Designing a minibinder against a bacterial MaoC-like protein

The binder in this post covers a mixed surface on a bacterial MaoC-like domain-containing protein. At one end, a helical stretch presents a tryptophan and runs into a loop bearing a leucine and a proline. At the other, a strand and its neighboring loops offer exposed backbone, an isoleucine and several positively charged side chains.

The target sequence is: MQSVDVNELENFKGKDMGHSDWMQIDQNRINQFADATNDHQWIHINEEKAKAELPTKSTIAHGFLSLSLSVPLSAKIWTITGAKMIINYGLNKVRFINMVPVNSKVRMAVKINEVNKLDNGGTQVISEATLEIEGQDKPAYVAETIMVAFP

The starting design, a 91-residue minibinder, is: GKEEKIIKRFLKLVELAKKKDPEAFEAMKKAVENDEFMVIMLWLMQFVNEHPDDEDMEDFDEDEFQDDIQEFLANPDMQQKFKKEFKKQFQ

Modelled complex:
């Protein structure tokens, strides 16, 4: 894990920040996300039907469950220090590429693309976040994320 | 129009799957029969991901495919047109 002072963020433009450790996404986590969002589509929760009918031969995680993990997993790669406030401002885009079968191990890879000083005193960090799936060539998604840090 | 072009691109992928992955094709047929349009899109996604450099797919555009899936899943009329054409082409 790497710490970057808010005033030094400009030095990290274009830098590959590395990746997190692997994390397993089990059925209990998928079920909890389904309950939290009221998204109980059978592809996520019906193990027998998913095994019979899906290409993964298993249930799959919700795309948005996988996307939501970008925050905690990125925090294990790098952090910003010296800021009074850090805001997860949003995303410019996300492209969901591959299904995440239950019990897959995933990890986040982060590259900083842009660092921009804003007129309001914040520093905008635009990153490419890739959720990799162990044993698969194609990632679960690639997203362009936006954080704003205020000193 | 645009809908007919999307349906045609999907049917071309199904035809390729029929040749290259009979298990995937049979699962696609079952999904269509049951109106499980999300399931056939998942099978198409897996097929595309497993054949990235196939010469029969040289005009394939991954960004276009992503957009096509989203438009298809939001449009029940297109789903029913796809089902009719699927049955015509594949029995």
């Amino acid at each position: 894990m790497q710490s970057v002072d808010v005033n030094e963020l400009e030095n990290f433009k274009g830098k590959d920040m590395g990746h997190s450790d692997w994390m397993q996404i089990d059925q209990n986590r998928i079920n909890q996300f389904a309950d939290a969002t009221n998204d109980h589509q059978w592809i996520h929760i019906n193990e027998e039907k998913a095994k019979a009918e899906l290409p993964t031969k298993s249930t799959i995680a919700h795309g948005f469950l996988s996307l939501s993990l970008s925050v905690p997993l990125s925090a294990k790669i790098w952090t910003i220090t010296g800021a009074k406030m850090i805001i997860n401002y949003g995303l410019n885009k996300v492209r969901f590429i591959n299904m995440v079968p239950v019990n897959s191990k995933v990890r986040m890879a982060v590259k900083i693309n842009e660092v921009n000083k804003l007129d309001n005193g914040g520093t905008q960090v635009i990153s490419e976040a890739t959720l990799e799936i162990e044993g698969q060539d194609k990632p679960a998604y690639v997203a362009e994320t936006i954080m704003v840090a205020f000193p | 129009g645009k809908e007919e072009k999307i349906i045609k691109r999907f049917l071309k992928l199904v035809e390729l799957a029929k040749k290259k992955d009979p298990e995937a094709f049979e699962a696609m047929k079952k999904a269509v029969e049951n109106d499980e349009f999300m399931v056939i899109m998942l099978w198409l996604m897996q097929f595309v991901n497993e054949h990235p450099d196939d010469e029969d797919m040289e005009d394939f555009d991954e960004d276009e495919f992503q957009d096509d899936i989203q438009e298809f899943l939001a449009n029940p009329d297109m789903q029913q047109k796809f089902k009719k054409e699927f049955k015509k082409q594949f029995q």

All structures and binding changes here are computed predictions, not measurements.

The binder's third helix supplies most of the starting contacts, reaching from Trp42, Leu54 and Pro55 of the target across to its Ile97. Around that helix, acidic binder residues pair with target lysines and an arginine. Each variant makes one substitution in the best design so far, called the parent, and is compared with it.

We begin with Trp43Leu. The binder's Trp43, in the third helix, rests against target Leu54 and Pro55 and hydrogen bonds to the backbone of target Glu53. In this variant, interaction with the target is predicted to be strongly disfavored. The binder can no longer be placed with confidence, so there are no new contacts to read. Leucine is smaller and its side chain cannot donate a hydrogen bond, which suggests that it cannot stand in for the indole ring. Tryptophan stays.

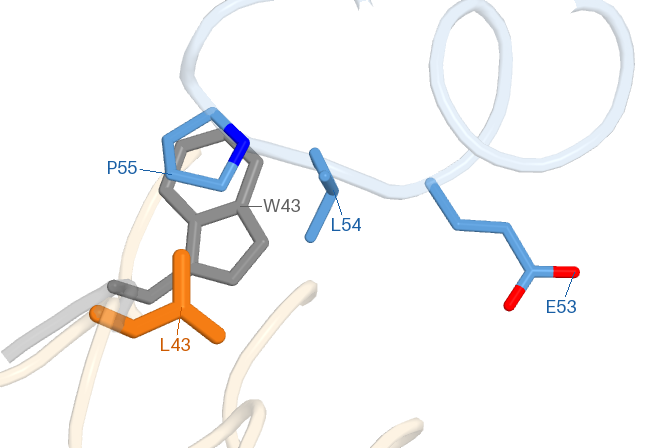
Trp43Leu beside target Glu53, Leu54 and Pro55, with the old side chain in gray, the new one in orange and target residues in blue. Throughout, dashed lines are the polar contacts of just the one model drawn; the text goes by what most predictions agree on, which may be fewer bonds.

Asp63Asn removes the charge from a fourth-helix residue that forms a salt bridge with target Arg95. It probably makes little difference to modelled binding, and the parent is kept. The asparagine hydrogen bonds to Arg95 and lies against it, which may make up for the lost charge pair.

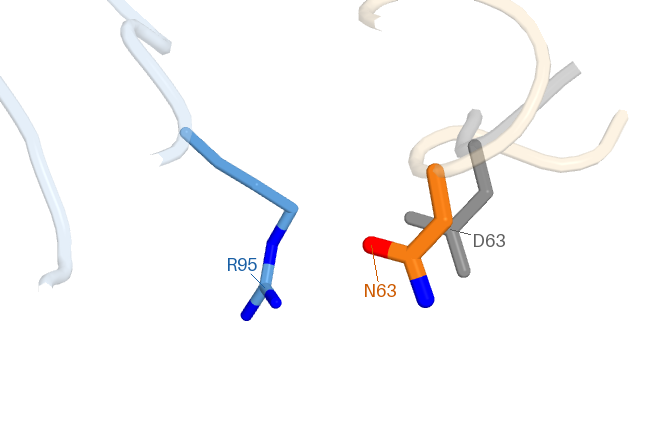
Asp63Asn beside target Arg95.

Pro52Asp changes a binder loop residue that has no lasting contact with the target. This variant is predicted to be a better binder than the parent. The aspartate forms a salt bridge with target Lys138, so the likely gain comes from giving an idle position a partner of opposite charge. Pro52Asp is carried forward as the new parent.

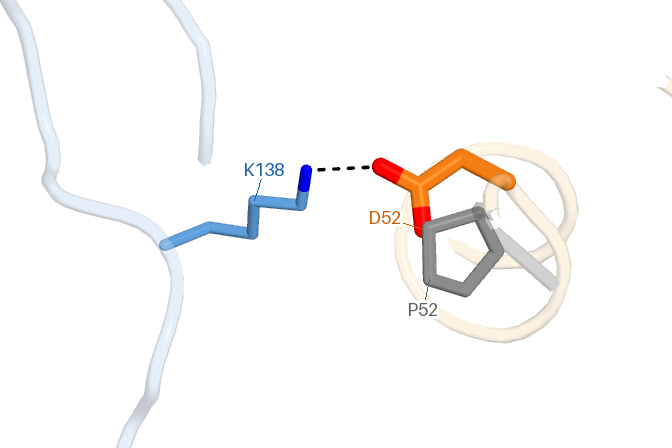
Pro52Asp beside target Lys138.

Asn49Glu alters a third-helix residue that hydrogen bonds to the backbone of target Ile97 and leans on target Lys138. The substitution makes for a worse predicted binder and is dropped. The glutamate only grazes target Asn98 and Gln136, and forms no salt bridge with the nearby lysine. Elsewhere, binder Trp43 gains contact with target Glu53. An amide can donate a hydrogen bond to backbone and a carboxylate cannot, so the lost link to Ile97 is a plausible cause.

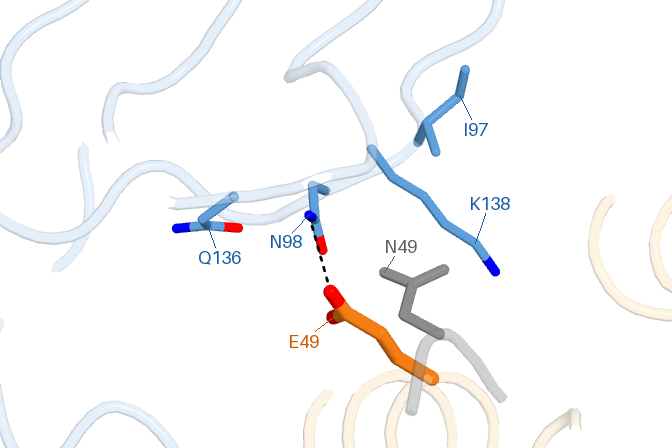
Asn49Glu with target Ile97, Asn98, Gln136 and Lys138.

Asn49Tyr replaces the same asparagine, with its bond to target Ile97, by an aromatic residue. Compared with the parent, this binder shows a loss of computed affinity. The tyrosine still touches target Lys138 and hydrogen bonds to the backbone of target Asp137, while binder Lys30 gains a salt bridge with target Glu53. Both replacements give up the Ile97 bond, and a bond made somewhere else does not seem to repay it. Asparagine is retained.

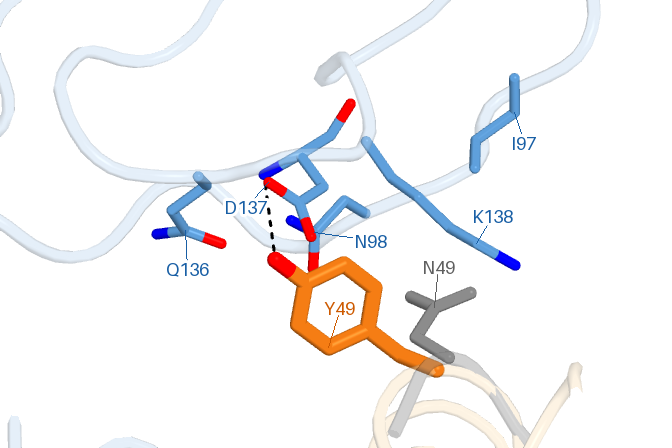
Asn49Tyr with target Ile97, Asn98, Gln136, Asp137 and Lys138.

Gln66His falls in the fourth helix, where the glutamine lies against target Arg95 and hydrogen bonds to the backbone of target Phe96. Predicted affinity is roughly maintained, and the parent stands. Histidine loses the backbone bond but contacts target Ile97 as well as Arg95, apparently an even trade.

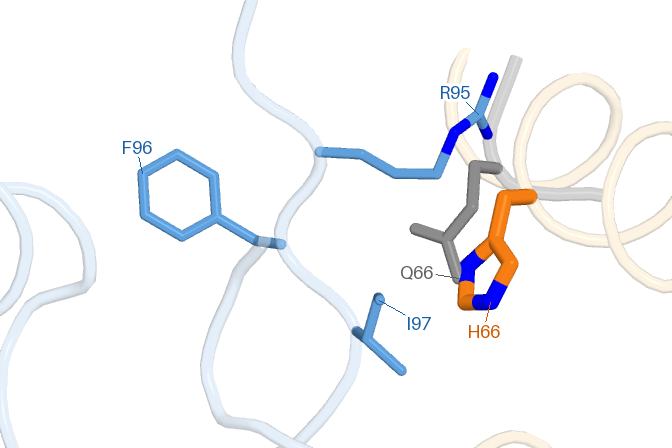
Gln66His with target Arg95, Phe96 and Ile97.

Trp43Leu now comes up in the parent that carries Asp52, again replacing the ring that covers target Leu54 and Pro55 and bonds to the backbone of target Glu53. The interaction is expected to be strongly disfavored, and the variant is set aside. As before, no reliable bound arrangement emerges. The added salt bridge at binder position 52 does not appear to make the tryptophan dispensable.

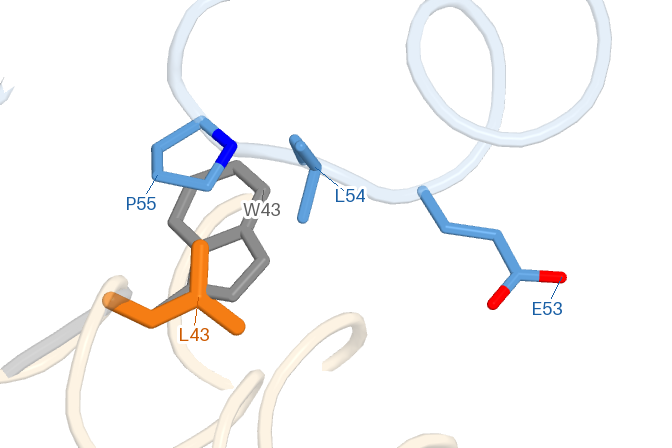
Trp43Leu laid onto the earlier design's pose, with target Glu53, Leu54 and Pro55.

Met45Ile puts a branched side chain in the third helix, where the parent's methionine only brushes target Phe96, Ile97 and Asn98. It probably leaves modelled binding about where it was, and it is not adopted. The isoleucine makes similarly faint contact with target Ile97 and Met99, and binder Glu62 loses its salt bridge with target Lys138. One loosely engaged hydrophobic residue seems to serve about as well as the other.

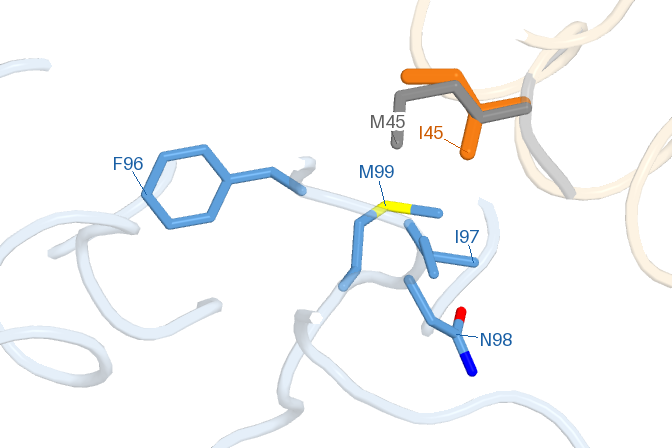
Met45Ile with target Phe96, Ile97, Asn98 and Met99.

Glu36Ile sits in the loop before the binder's third helix. In the parent, the glutamate forms a salt bridge with target Lys49 but also lies near the like charge of target Glu53. The variant is predicted to be a far worse binder, so glutamate stays. Isoleucine hardly reaches target Trp42 and Glu53, although binder Met38 picks up a contact with target Ile43. Losing a polar group that can pair with target Lys49, or hydrogen bond to target Trp42 as it does in the starting design, probably costs much more than relieving the repulsion gains.

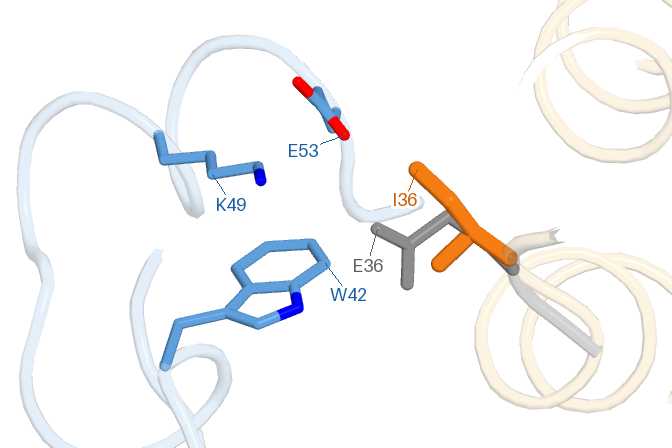
Glu36Ile with target Trp42, Lys49 and Glu53.

Gln66Tyr returns to the glutamine that touches target Arg95 and bonds to the backbone of target Phe96. The substitution makes for a better predicted binder and joins Pro52Asp in the new parent. The tyrosine lies against target Arg95 and Ile97. Other contacts shift too: binder Met45 settles onto target Ile97 and Asn98, binder Asp63 closes on Arg95, and binder Glu36 no longer sits near target Glu53. Histidine reaches the same two target residues without a gain, so the benefit may come from how well this particular ring lets the surrounding interface fit.

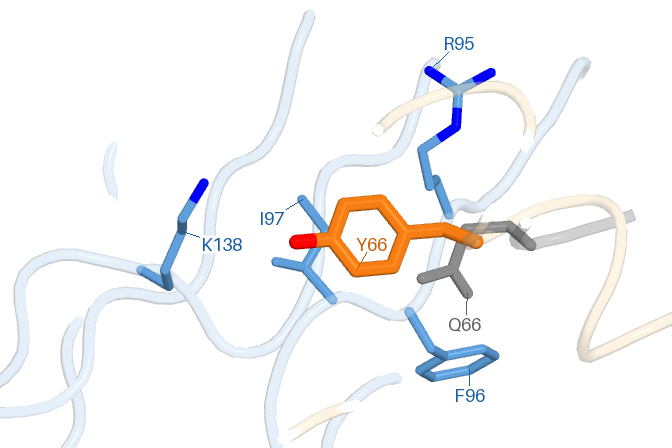
Gln66Tyr with target Arg95, Phe96, Ile97 and Lys138.

Met78Leu changes a fifth-helix residue that makes no consistent contact with the target. Relative to the parent, it shows essentially no change in computed affinity and is not kept. The leucine also stays clear of the target, which is probably why the swap matters so little.

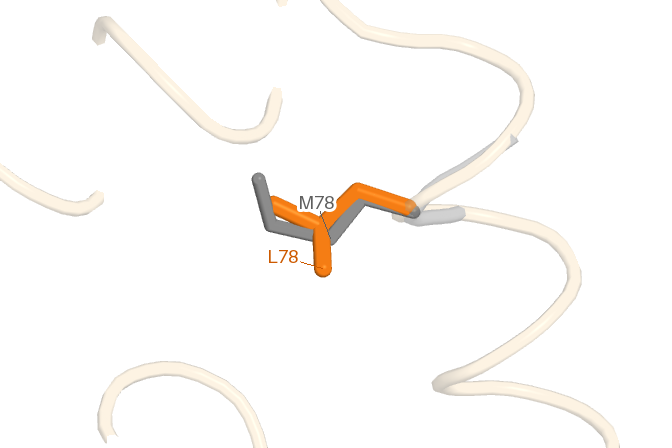
Met78Leu, with no target residue close enough to be drawn.

Tyr66Trp enlarges the ring that rests on target Arg95 and Ile97. Predicted affinity is much worsened, and tyrosine remains. Tryptophan touches the same two residues, but the changes that arrived with tyrosine are undone. Binder Met45 loses its packing with target Ile97 and Asn98, binder Asp63 loses its packing with Arg95, and binder Glu36 is back near target Glu53. The bulkier ring may keep the binder from seating properly, though the contacts alone do not explain so large a drop.

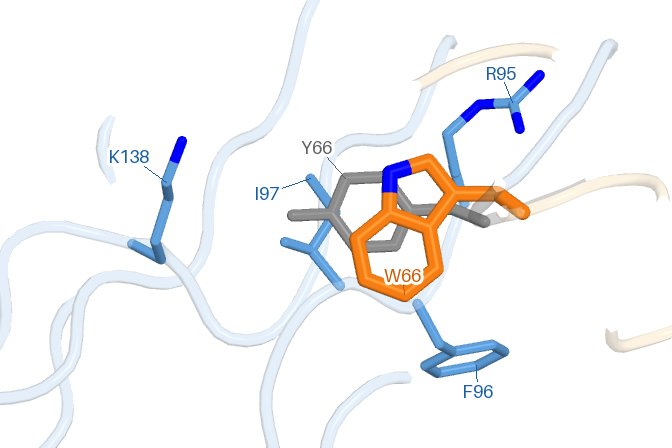
Tyr66Trp with target Arg95, Phe96, Ile97 and Lys138.

Tyr66Arg exchanges that same ring on target Arg95 and Ile97 for a flexible, positively charged chain. With this variant, the modelled interaction is disfavored and the parent is unchanged. The arginine only skims target Arg95, Phe96 and Ile97. Farther away, binder Glu36 lets go of target Trp42 and sits near target Glu53, and binder Leu42 loses contact with target Ile60. A positive charge is probably unwelcome beside Arg95, and the ring's packing is lost as well.

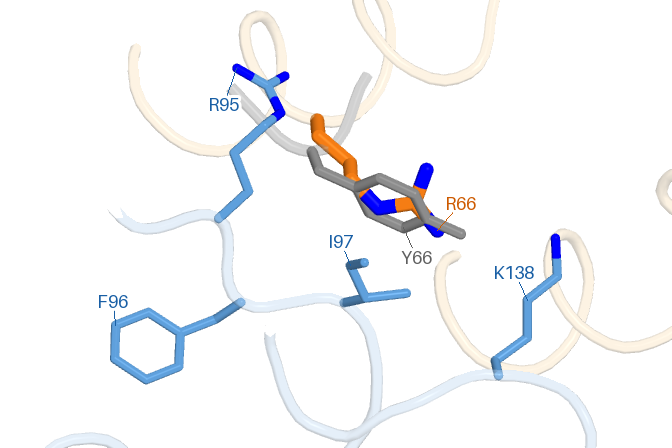
Tyr66Arg with target Arg95, Phe96, Ile97 and Lys138.

Asp52Leu places a hydrophobic residue at the loop position that forms a salt bridge with target Lys138. It is expected to impair binding, so aspartate stays. Leucine makes only glancing contact with the lysine, and binder Tyr66 comes away from target Arg95. Since aspartate outperforms both proline and leucine, its advantage probably lies in its charge, more than in simply removing a proline.

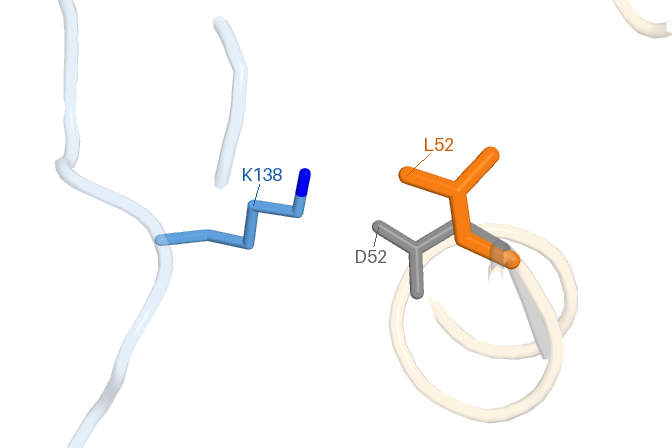
Asp52Leu beside target Lys138.

Lys30His lies in the second helix, where the lysine just brushes target Glu53. The variant is predicted to be about as good a binder as the parent, which is kept. Histidine touches Glu53 just as lightly, suggesting that this edge position contributes little with either residue.

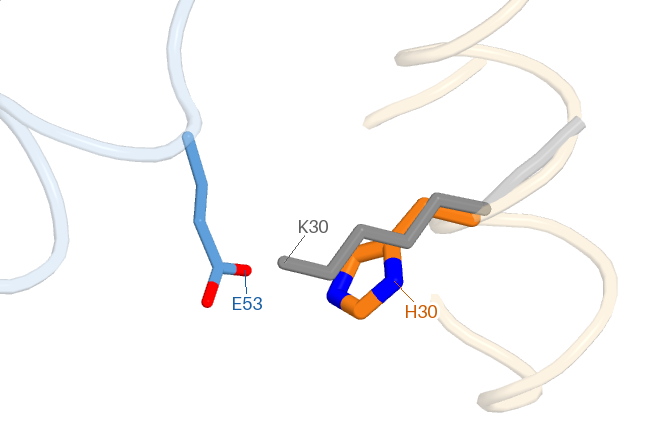
Lys30His beside target Glu53.

Val39Arg replaces a small third-helix residue that nestles against target Trp42 and Leu54. It makes for a worse binder in the prediction and is not carried forward. The arginine still touches Trp42 and forms a salt bridge with target Glu53, but it loses Leu54. Binder Glu36 also loses its hold on target Trp42, and binder Glu23 its salt bridge with target Lys57. The long, charged side chain seems to gain one ion pair by disturbing several established contacts.

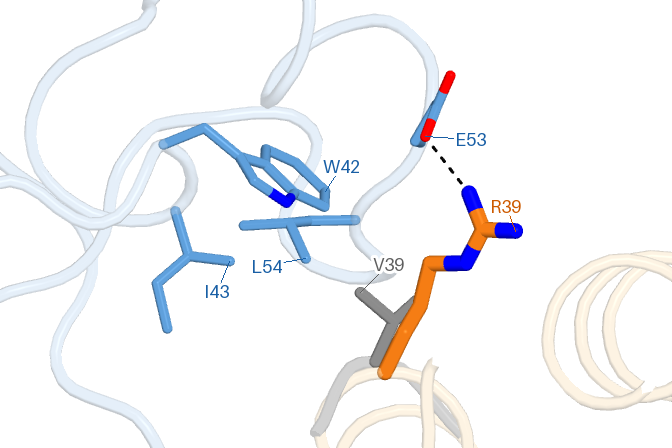
Val39Arg with target Trp42, Ile43, Glu53 and Leu54.

The best design overall is Pro52Asp/Gln66Tyr. It is predicted to bind far better than the starting design, with a confidently modelled interface.

Its sequence is: GKEEKIIKRFLKLVELAKKKDPEAFEAMKKAVENDEFMVIMLWLMQFVNEHDDDEDMEDFDEDEFYDDIQEFLANPDMQQKFKKEFKKQFQ

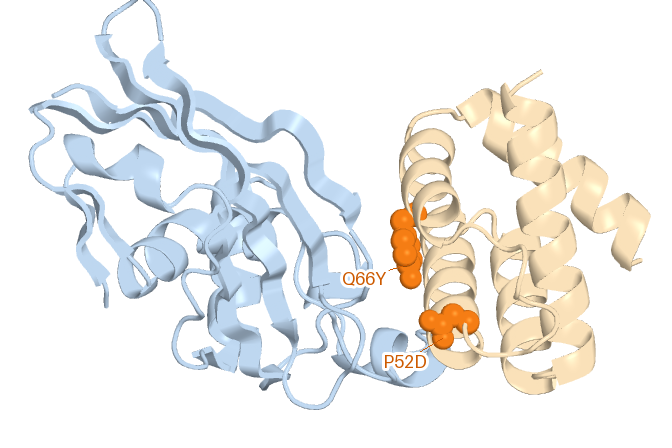
The whole final complex, with the target in pale blue, the binder in pale orange and the Pro52Asp/Gln66Tyr side chains as orange spheres.

For this target, the predictions favor a helix that combines hydrophobic packing with hydrogen bonds to exposed backbone. Binder Trp43 does both, covering target Leu54 and Pro55 while bonding to target Glu53. A compact hydrophobic residue suits binder position 39, and asparagine at binder position 49 reaches the backbone of target Ile97. Binder Leu42 and Gln46 add contacts around target Pro55, though neither is varied here, and binder position 45 accepts methionine or isoleucine.

Over target Arg95 and Ile97, the predictions favor tyrosine at binder position 66, ahead of glutamine or histidine. Around the rim they favor acidic binder residues, particularly Asp52 facing target Lys138 and Glu36 beside target Trp42. Binder Glu23, Glu62, Asp63 and Asp67 also form salt bridges in the final model, although neutral asparagine does about as well at position 63 in the starting design.

The binder substitutions to avoid, by these predictions, are leucine at 43, glutamate or tyrosine at 49, hydrophobic replacements for the acids at 36 and 52, arginine at 39 or 66, and a ring as large as tryptophan at 66.